# Designing an antibody Fv against a DUF3343 protein

The target, a DUF3343 domain-containing protein from Eubacteriales (possibly one domain of it): MDYYLAIYSSVTLATRVQRQLGYEGENVGMLHTPRSISKGGCSYALRFKKNKLPIVKKVSEQLGIKIKGIYKEIGNDCYKAYEQV

The starting antibody Fv: VH: EVQLVESGGGLVQPGGSLRLSCVASGLTSKAYTASWVRQAPGKGLEWVSAILSRDGNTYYSDSVKGRFTISRDSSMNTLYLQMDSLRVEDTAVYFCARDDDPNDDVIYASIIEFEYWGQGTLVTVSS VL: QSVVTQPPSVSAAPGQKVTISCSGGSFGSSNSFASWYQQLPGTAPKLLIYDNFRRPSGIPDRFSGSKSGTSATLDITGLQTGDEADYYCGTDDDNGETYVFGGGTKLTVL

Predicted complex (target, then binder):
């Protein structure tokens, strides 16, 4: 099962996207951006299955919220890596 | 039906203490932000404090930092505001407010707006 | 502690349109978002608009919101006497640690 991260610049932006997705019946997770892909400062990611990427992009665009980056999650619970897509 | 019911308001002297309670019903979300918002007589709304349900992090406006303490009892779905070192300017109606995330799997909720409101409880600080 | 500015009062006749503005403070960035609240006399506030333009369920579409640059607006069309109330805008900080309300606008329906 492929998971993706969408990176946002602040917790409030990620929260607004996640909440709107929830209103549309799409549940996604949220976490601090992994340090291995963080570009400095604190940022936040939504974590979701691959098939939700189109609606995550749509909701972000509708709110005027920029996605800073999109990453594919690689590995398992013991080791995770991220590949920019 | 969602209800937020505040209690614990009353008359208190400057320097005194008071504890407000807010009991929520009709809400099932595990991910929410709970807040106190106050309104002095004839004045506007002022955000006072918030607690995030997930991690228990607390936040305060500069006007109350060090004097007020927000807390909750998750087993009773109750929000508290302990108010110490009260001043005349703390006189206000205190509203309990909540913003519930429809997505219960949220690691972090944040303070972004207030969807649900109680009817308020009056705190009067006077000599 | 940011100051968010609203006009102190507005008025119009039934059936007409009013616009209430909100600016300053945290509205200084393109990432800021406005919420709007209605407070009828003697009652608790009620959320009218969130995320600049979205309406909660049960809010009629004659209430609409928008944001342009550093200013947010609430438009109320088809004014009714029951719309006579105080209206507040509000916004978060980007860190999710504080929240600020505007000073409020009293709407009178003449």
């Amino acid at each position: 099962m492929d998971y993706y991260l969408a990176i946002y610049s602040s917790v409030t932006l990620a929260t607004r996207v996640q909440r709107q997705l929830g209103y549309e019946g799409e549940n996604v997770g949220m976490l601090h951006t992994p340090r291995s892909i963080s570009k400095g400062g604190c940022s936040y990611a939504l974590r979701f299955k691959k098939n939700k990427l189109p609606i995550v992009k749509k909701v972000s665009e509708q709110l005027g919220i920029k996605i800073k980056g999109i990453y594919k999650e690689i590995g398992n619970d013991c080791y995770k890596a991220y590949e920019q897509v | 039906e969602v209800q937020l019911v505040e209690s614990g308001g009353g008359l208190v002297q400057p320097g005194g203490s008071l504890r407000l309670s807010c009991v929520a019903s009709g809400l099932t979300s595990k991910a929410y932000t709970a807040s106190w918002v106050r309104q002095a007589p004839g004045k506007g709304l002022e955000w006072v404090s918030a607690i995030l349900s997930r991690d228990g992090n607390t936040y305060y406006s500069d006007s109350v930092k060090g004097r007020f303490t927000i807390s909750r009892d998750s087993s009773m779905n109750t929000l508290y505001l302990q108010m110490d070192s009260l001043r005349v300017e703390d006189t206000a109606v205190y509203f309990c407010a909540r913003d519930d995330d429809p997505n219960d799997d949220v690691i972090y909720a944040s303070i972004i707006e207030f969807e649900y409101w109680g009817q308020g409880t009056l705190v009067t600080v006077s000599s | 502690q940011s100051v968010v500015t609203q006009p102190p009062s507005v008025s119009a006749a039934p059936g007409q349109k009013v616009t209430i503005s909100c600016s300053g403070g945290s509205f200084g960035s393109s990432n800021s978002f406005a919420s709007w609240y209605q407070q009828l006399p003697g009652t608790a506030p009620k959320l009218l608009i969130y995320d600049n333009f979205r309406r909660p369920s049960g809010i009629p579409d004659r209430f609409s919101g928008s944001k342009s640059g550093t200013s947010a607006t609430l438009d109320i069309t088809g004014l009714q006497t029951g719309d006579e109330a105080d209206y507040y805008c509000g916004t978060d900080d980007d860190n999710g640690e504080t929240y600020v309300f505007g000073g409020g606008t009293k709407l009178t329906v003449l």

The site centers on a helical stretch of the target that includes R16, R19, Q20 and Y23, flanked by M30 and the segment from Q62 to K66. Binder residues carry H: for the heavy chain or L: for the light chain, and target residues have no prefix. Numbering is sequential along each chain, not by an antibody scheme.

All structures and binding effects here are computed predictions, not measurements. Each design is made from the best one so far, called the template, and compared with it.

## CDR-L2 and the central helix

What happens when CDR-L2 takes the mutation L:R54F?

The design ranks far worse, and the starting Fv remains the template. L:R54 rests against Q20, whereas the phenylalanine variant yields no reliable model of the complex. The swap trades a flexible, charged side chain for a rigid ring, but the contacts do not explain so large a drop.

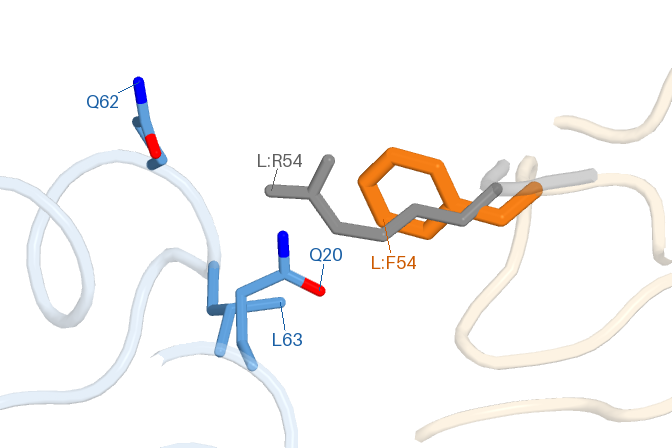
L:R54F beside Q20, Q62 and L63, with the old side chain in gray, the new one in orange and target residues in blue. Only one of the repeated predictions is pictured each time, with dashes for its possible hydrogen bonds; only those that persist from model to model count as bonds in the text.

How does H:D101Y, in CDR-H3, compare?

It is predicted to be harmless, ranking about level with the template, and is not kept. The aspartate only grazes Q18 and R19. The tyrosine lies against T15 and R19, while L:D92 loses its contact with T12. There appears to be room for a ring here, but the extra contact brings no net benefit.

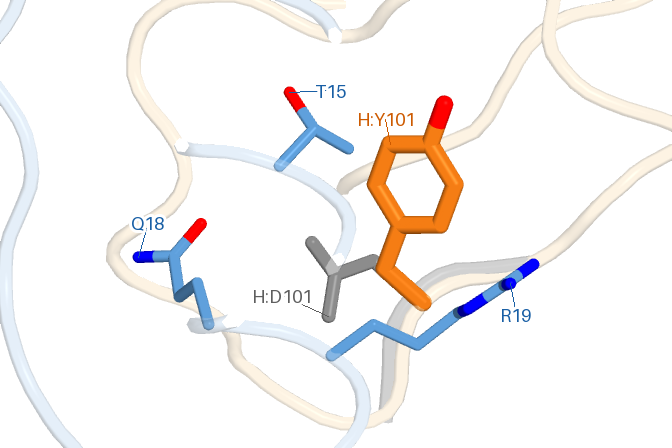
H:D101Y with target residues T15, Q18 and R19.

What does H:E113F do?

Predicted affinity is about unchanged, and the template stays. The glutamate forms salt bridges with R16 and R19, while the phenylalanine leans on R19 alone. A ring can lie along an arginine side chain, which may offset the lost charge pairing. Other acidic binder residues also serve these arginines.

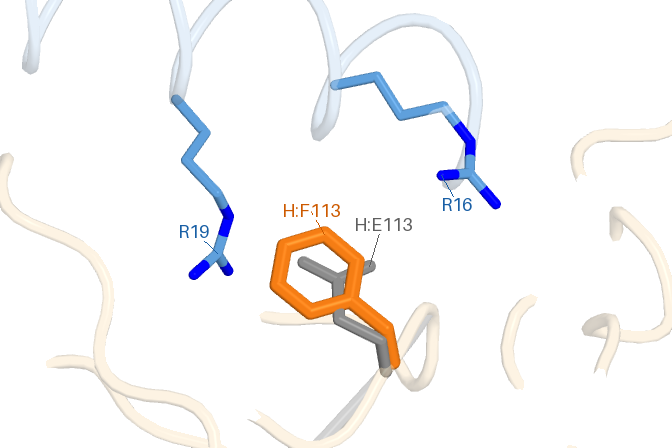
H:E113F with target residues R16 and R19.

And the neighboring mutation, H:I112D?

This design underperforms badly in silico and is dropped. The isoleucine sits against T12, R16 and R19, and with aspartate the complex cannot be modelled with confidence. An acid might seem a natural partner for arginines, but this position probably needs nonpolar bulk, either for the interface or for the shape of the loop.

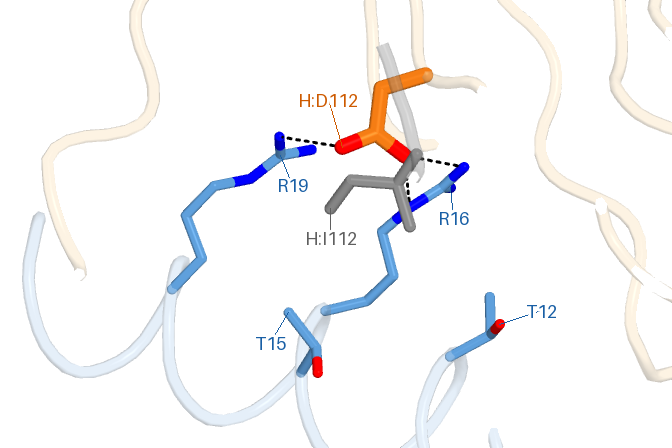
H:I112D with target residues T12, T15, R16 and R19.

How does the framework mutation L:Y50E fare?

It ranks worse, so the tyrosine is retained. L:Y50 lies against R19 and Y23, and the glutamate variant has no dependable binding arrangement. A broad aromatic face suits both an arginine and another ring, and a carboxylate is probably a poor substitute for that surface.

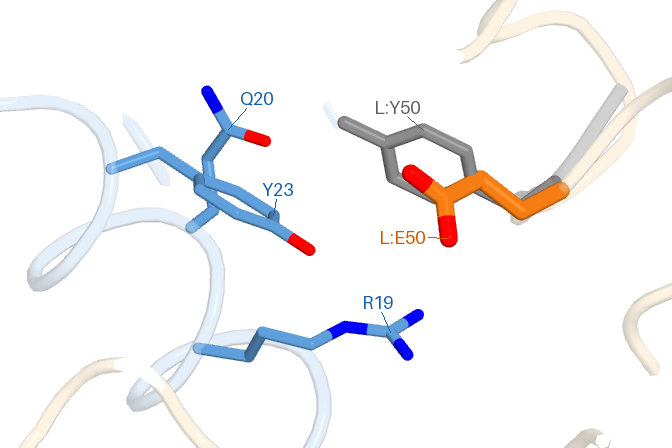
L:Y50E with target residues R19, Q20 and Y23.

What is the effect of L:D92N in CDR-L3?

Predicted affinity falls sharply, and the mutation is discarded. L:D92 touches T12 and forms a salt bridge with R16, but with asparagine the prediction finds no convincing placement. Asparagine is nearly the same size and shape as aspartate, so the negative charge is the likeliest thing this position needs.

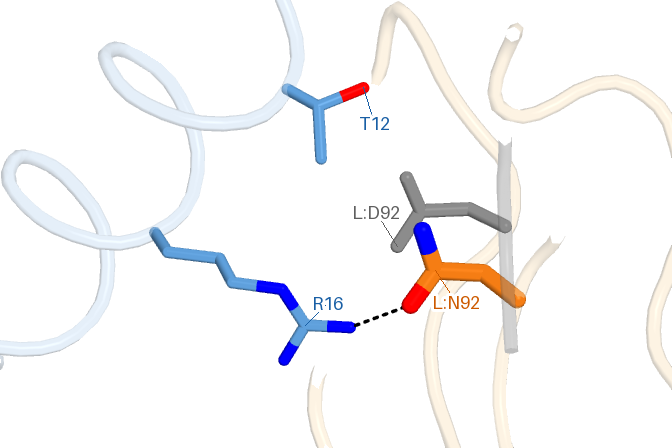
L:D92N with target residues T12 and R16.

What about a different substitution in CDR-H3, H:D101T?

It is predicted to be harmful and is not kept. The aspartate has only a slight brush with Q18 and R19, yet the threonine variant gives no trustworthy complex. Since tyrosine is tolerated, lost charge alone cannot be the reason. Threonine's branching near the backbone may disturb the loop, though the contacts do not settle this.

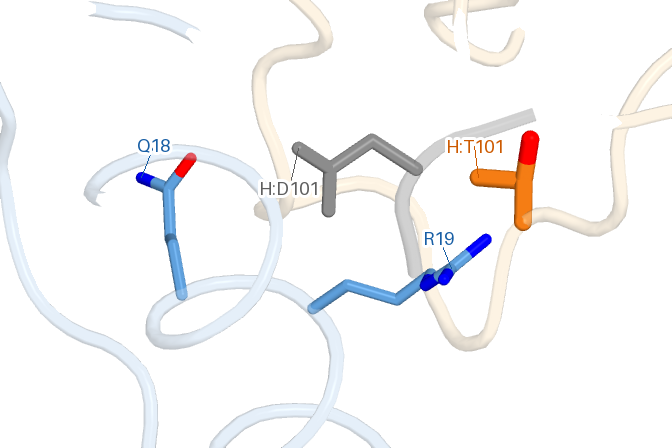
H:D101T with target residues Q18 and R19.

## CDR-H3 and its light-chain neighbors

What comes of combining H:I107K, H:Y108G, L:N31K and L:R54F?

The combination outperforms the starting Fv in silico and becomes the template. H:I107 only skims M30, and its replacement lysine lightly touches V11, M30 and Y44. H:Y108 rests on M30, whereas the glycine makes only faint contact with V11, T15 and M30. L:K31 gives up the asparagine's hold on L13. L:F54 keeps the arginine's contact with Q20 and extends to Q62 and L63.

The binder also shifts on the target. H:A109 now meets V11 and makes a backbone hydrogen bond to T15, and H:I111 settles against T15. Meanwhile H:N103 leaves N27, and H:I112 leaves T12 and R16. No single mutation can take the credit. L:R54F ranks far worse alone, so its value seems to depend on its companions, perhaps through the altered pose.

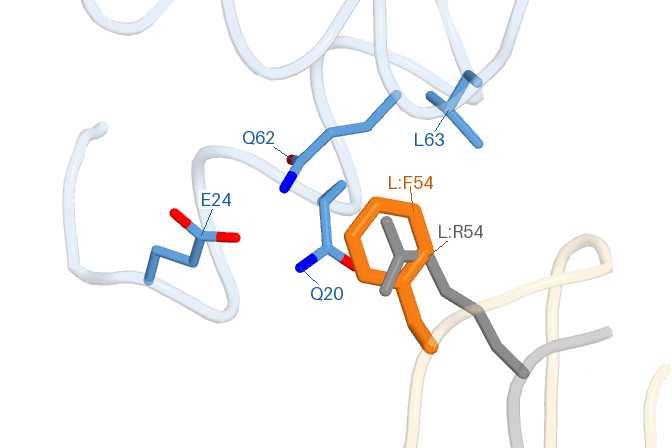
L:R54F in the combined design, with target residues Q20, E24, Q62 and L63.

How does this template respond to H:D99L?

The design ranks worse and is set aside. The aspartate's salt bridge with R19 gives way to a glancing contact from leucine, and the pose moves. H:A109 loses V11 and T15, and H:I111 loses T15, while H:S110 picks up T15 and H:I112 regains T12. The salt bridge may help hold the loop in position along the helix.

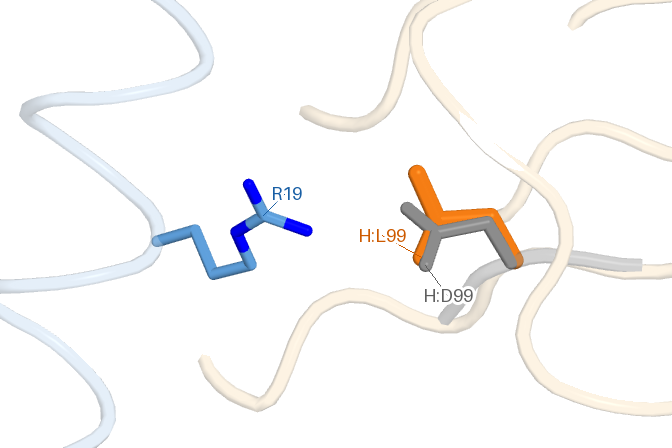
H:D99L with target residue R19, the old binder laid onto the new pose.

What does H:P102S change?

Predicted affinity falls steeply, so the proline stays. It nestles against R19, G22 and Y23, and the serine variant cannot be placed reliably. Glycine leaves a shallow patch on a helix that a compact proline ring can cover, and proline also stiffens its own loop. Serine probably provides neither benefit.

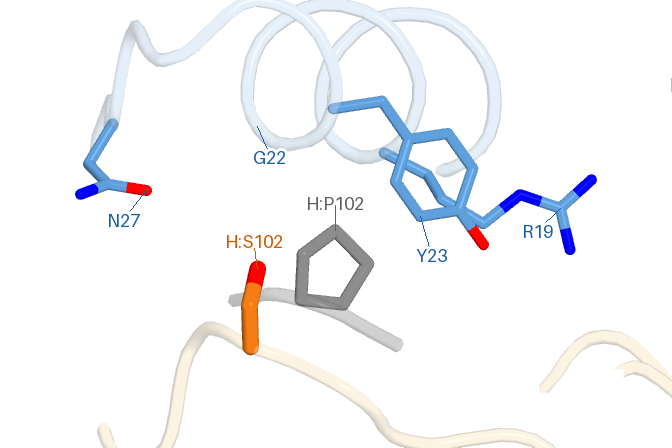
H:P102S with target residues R19, G22, Y23 and N27.

How does H:I112D fare on the current template?

It again ranks far worse and is rejected. Here the isoleucine has no persistent contact with the target, yet aspartate still leaves the complex without a credible model. Direct contacts cannot explain this. Together, the two results suggest that H:I112 supports the loop itself, or that a charge is poorly accommodated at this position.

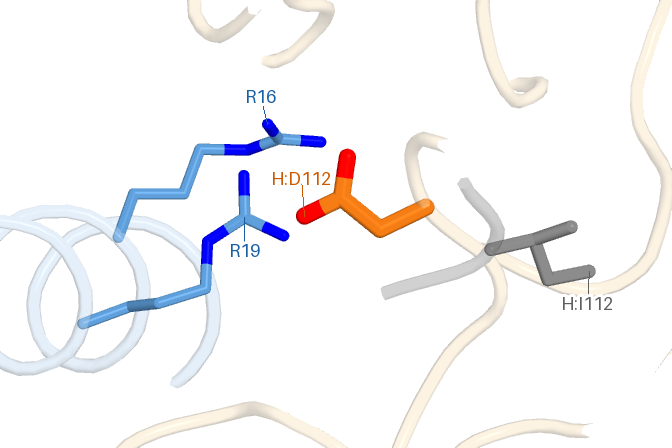
H:I112D with target residues R16 and R19, the variant laid onto the earlier design's pose.

## The light-chain loops and the center of the site

What happens with L:S30E in CDR-L1?

It is predicted to be helpful and enters the template. Neither serine nor glutamate keeps a steady touch on the target, so the contacts offer no explanation. Longer-range attraction to a site containing arginines and a lysine is possible, as is an effect on loop shape.

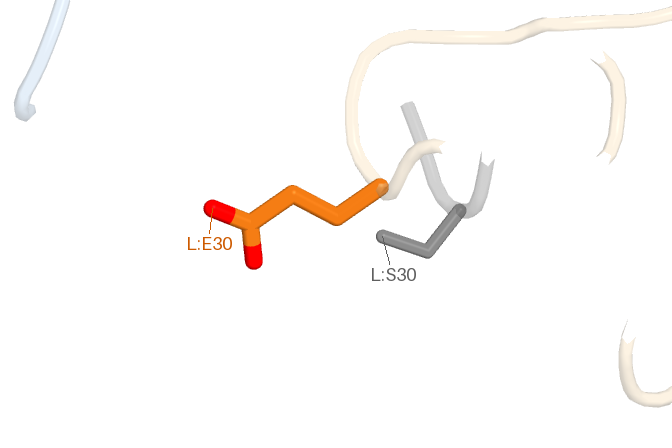
L:S30E, with no target residue close enough to be drawn.

And next door, L:K31Y?

Predicted affinity rises, and the tyrosine is carried forward. The lysine only brushes S10 and L13. Tyrosine lies against L13 and I65 and forms a hydrogen bond to the backbone of K66. Its ring plausibly suits this hydrophobic patch, while its hydroxyl can satisfy a polar group at the edge.

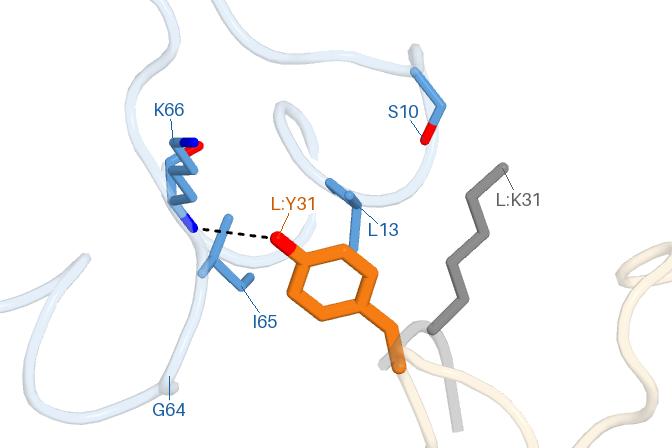
L:K31Y with target residues S10, L13, G64, I65 and K66.

How do H:P102I, H:E115D, L:Y50M and L:D92G perform together?

They underperform heavily in silico, and none is kept. In the template, H:P102 covers R19, G22 and Y23, and H:E115 grazes Y23. L:Y50 contacts Q20 and Y23, with a hydrogen bond to Q20, and L:D92 pairs with R16. The variant gives no reliable complex. The blame cannot be divided, although H:P102, L:Y50 and L:D92 are each sensitive to other substitutions made singly.

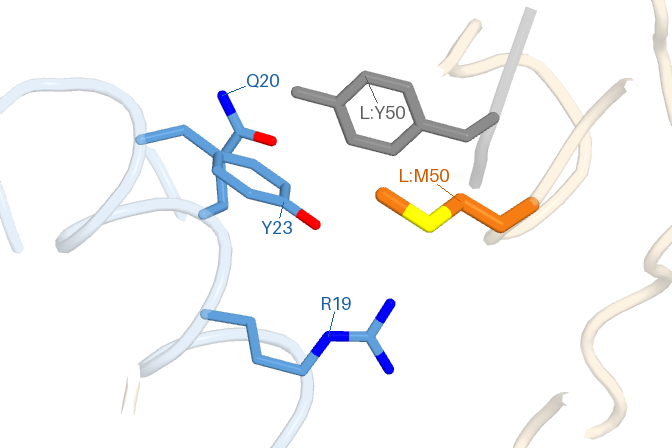
L:Y50M in the combined design, with target residues R19, Q20 and Y23.

What does L:F53V do in CDR-L2?

This design ranks better and becomes the template. The phenylalanine rests on L63, while the smaller valine just reaches Q62. New contacts appear elsewhere: L:F33 with L63, L:Y31 with G64, and H:D101 with R19. Removing bulk may let neighboring residues settle closer to the target, outweighing the contact given up.

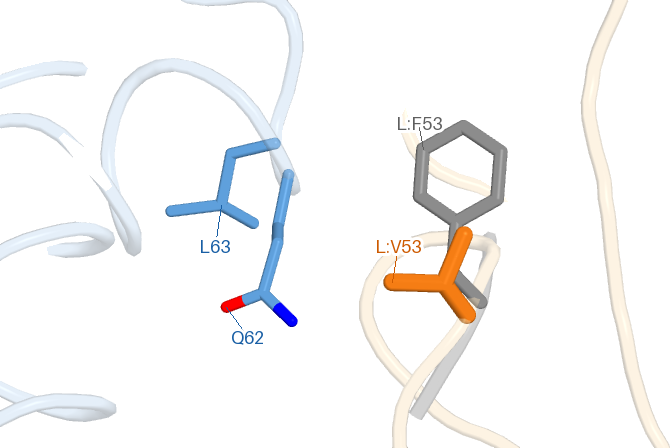
L:F53V with target residues Q62 and L63.

What follows from combining H:I111W, H:E113W, L:Y31M and L:D51W?

Predicted affinity falls a long way, and the template is unchanged. H:I111 lies along R16 and R19, but tryptophan there only skims R19. H:W113 has no lasting target contact in place of the glutamate's salt bridge with R19. L:M31 touches T12 and L13 but loses the tyrosine's contacts with G64, I65 and the K66 backbone. L:W51 still meets R16, R19 and L63, without the aspartate's salt bridges.

H:E115 gains a hydrogen bond to Y23, which does not make up the difference. Lost charge pairing and crowding by large rings are plausible causes, but no mutation is isolated.

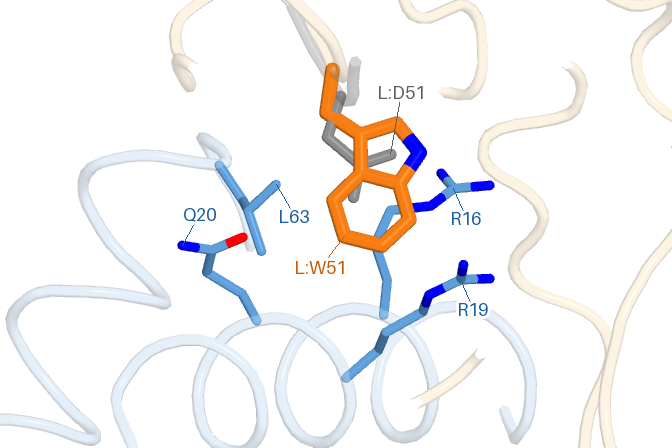
L:D51W in the combined design, with target residues R16, R19, Q20 and L63.

## The whole interface

The best design carries H:I107K, H:Y108G, L:S30E, L:N31Y, L:F53V and L:R54F relative to the start. It ranks far better than the starting Fv, and its interface is predicted with confidence.

Its sequence: VH: EVQLVESGGGLVQPGGSLRLSCVASGLTSKAYTASWVRQAPGKGLEWVSAILSRDGNTYYSDSVKGRFTISRDSSMNTLYLQMDSLRVEDTAVYFCARDDDPNDDVKGASIIEFEYWGQGTLVTVSS VL: QSVVTQPPSVSAAPGQKVTISCSGGSFGSEYSFASWYQQLPGTAPKLLIYDNVFRPSGIPDRFSGSKSGTSATLDITGLQTGDEADYYCGTDDDNGETYVFGGGTKLTVL

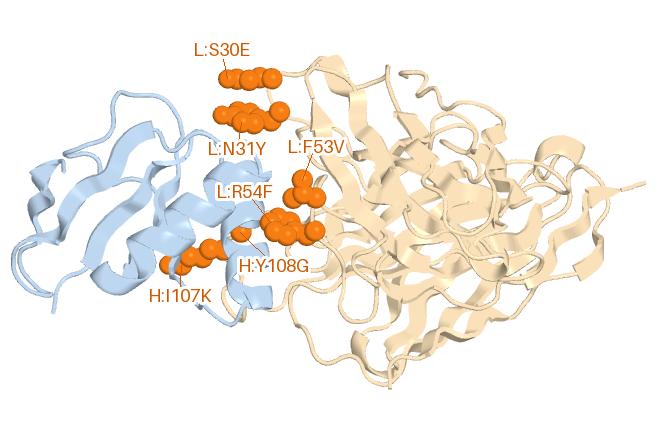
The final complex, with the target in pale blue, the binder in pale orange and side chains that differ from the start as orange spheres.

What does this target want from a binder?

The predictions favor acidic side chains around R16 and R19. L:D92 pairs with R16, H:D99 with R19, and L:D51 with both. The first two are sensitive to losing their charge, while L:D51 is changed only in combination. H:E113 is more flexible, tolerating phenylalanine in the starting Fv.

Around these charges, the models favor close-fitting rings and nonpolar groups: proline at H:102 over G22 and Y23, tyrosine at L:50 beside Q20 and Y23, and isoleucine at H:112 even without direct contact. H:A109 and H:I111 line the helix. Toward L13 and the Q62 to K66 segment, they favor tyrosine at L:31 alongside L:F33, with the smaller valine at L:53. Glutamate at L:30 is predicted to help without steady contact, and phenylalanine at L:54 is supported only with its accompanying mutations.

The predictions argue against neutralizing H:D99 or L:D92, putting serine at H:102 or threonine at H:101, and crowding the center with several tryptophans. They also disfavor acids at H:112 and L:50, where a nearby arginine is not reason enough to give up a hydrophobic or aromatic side chain.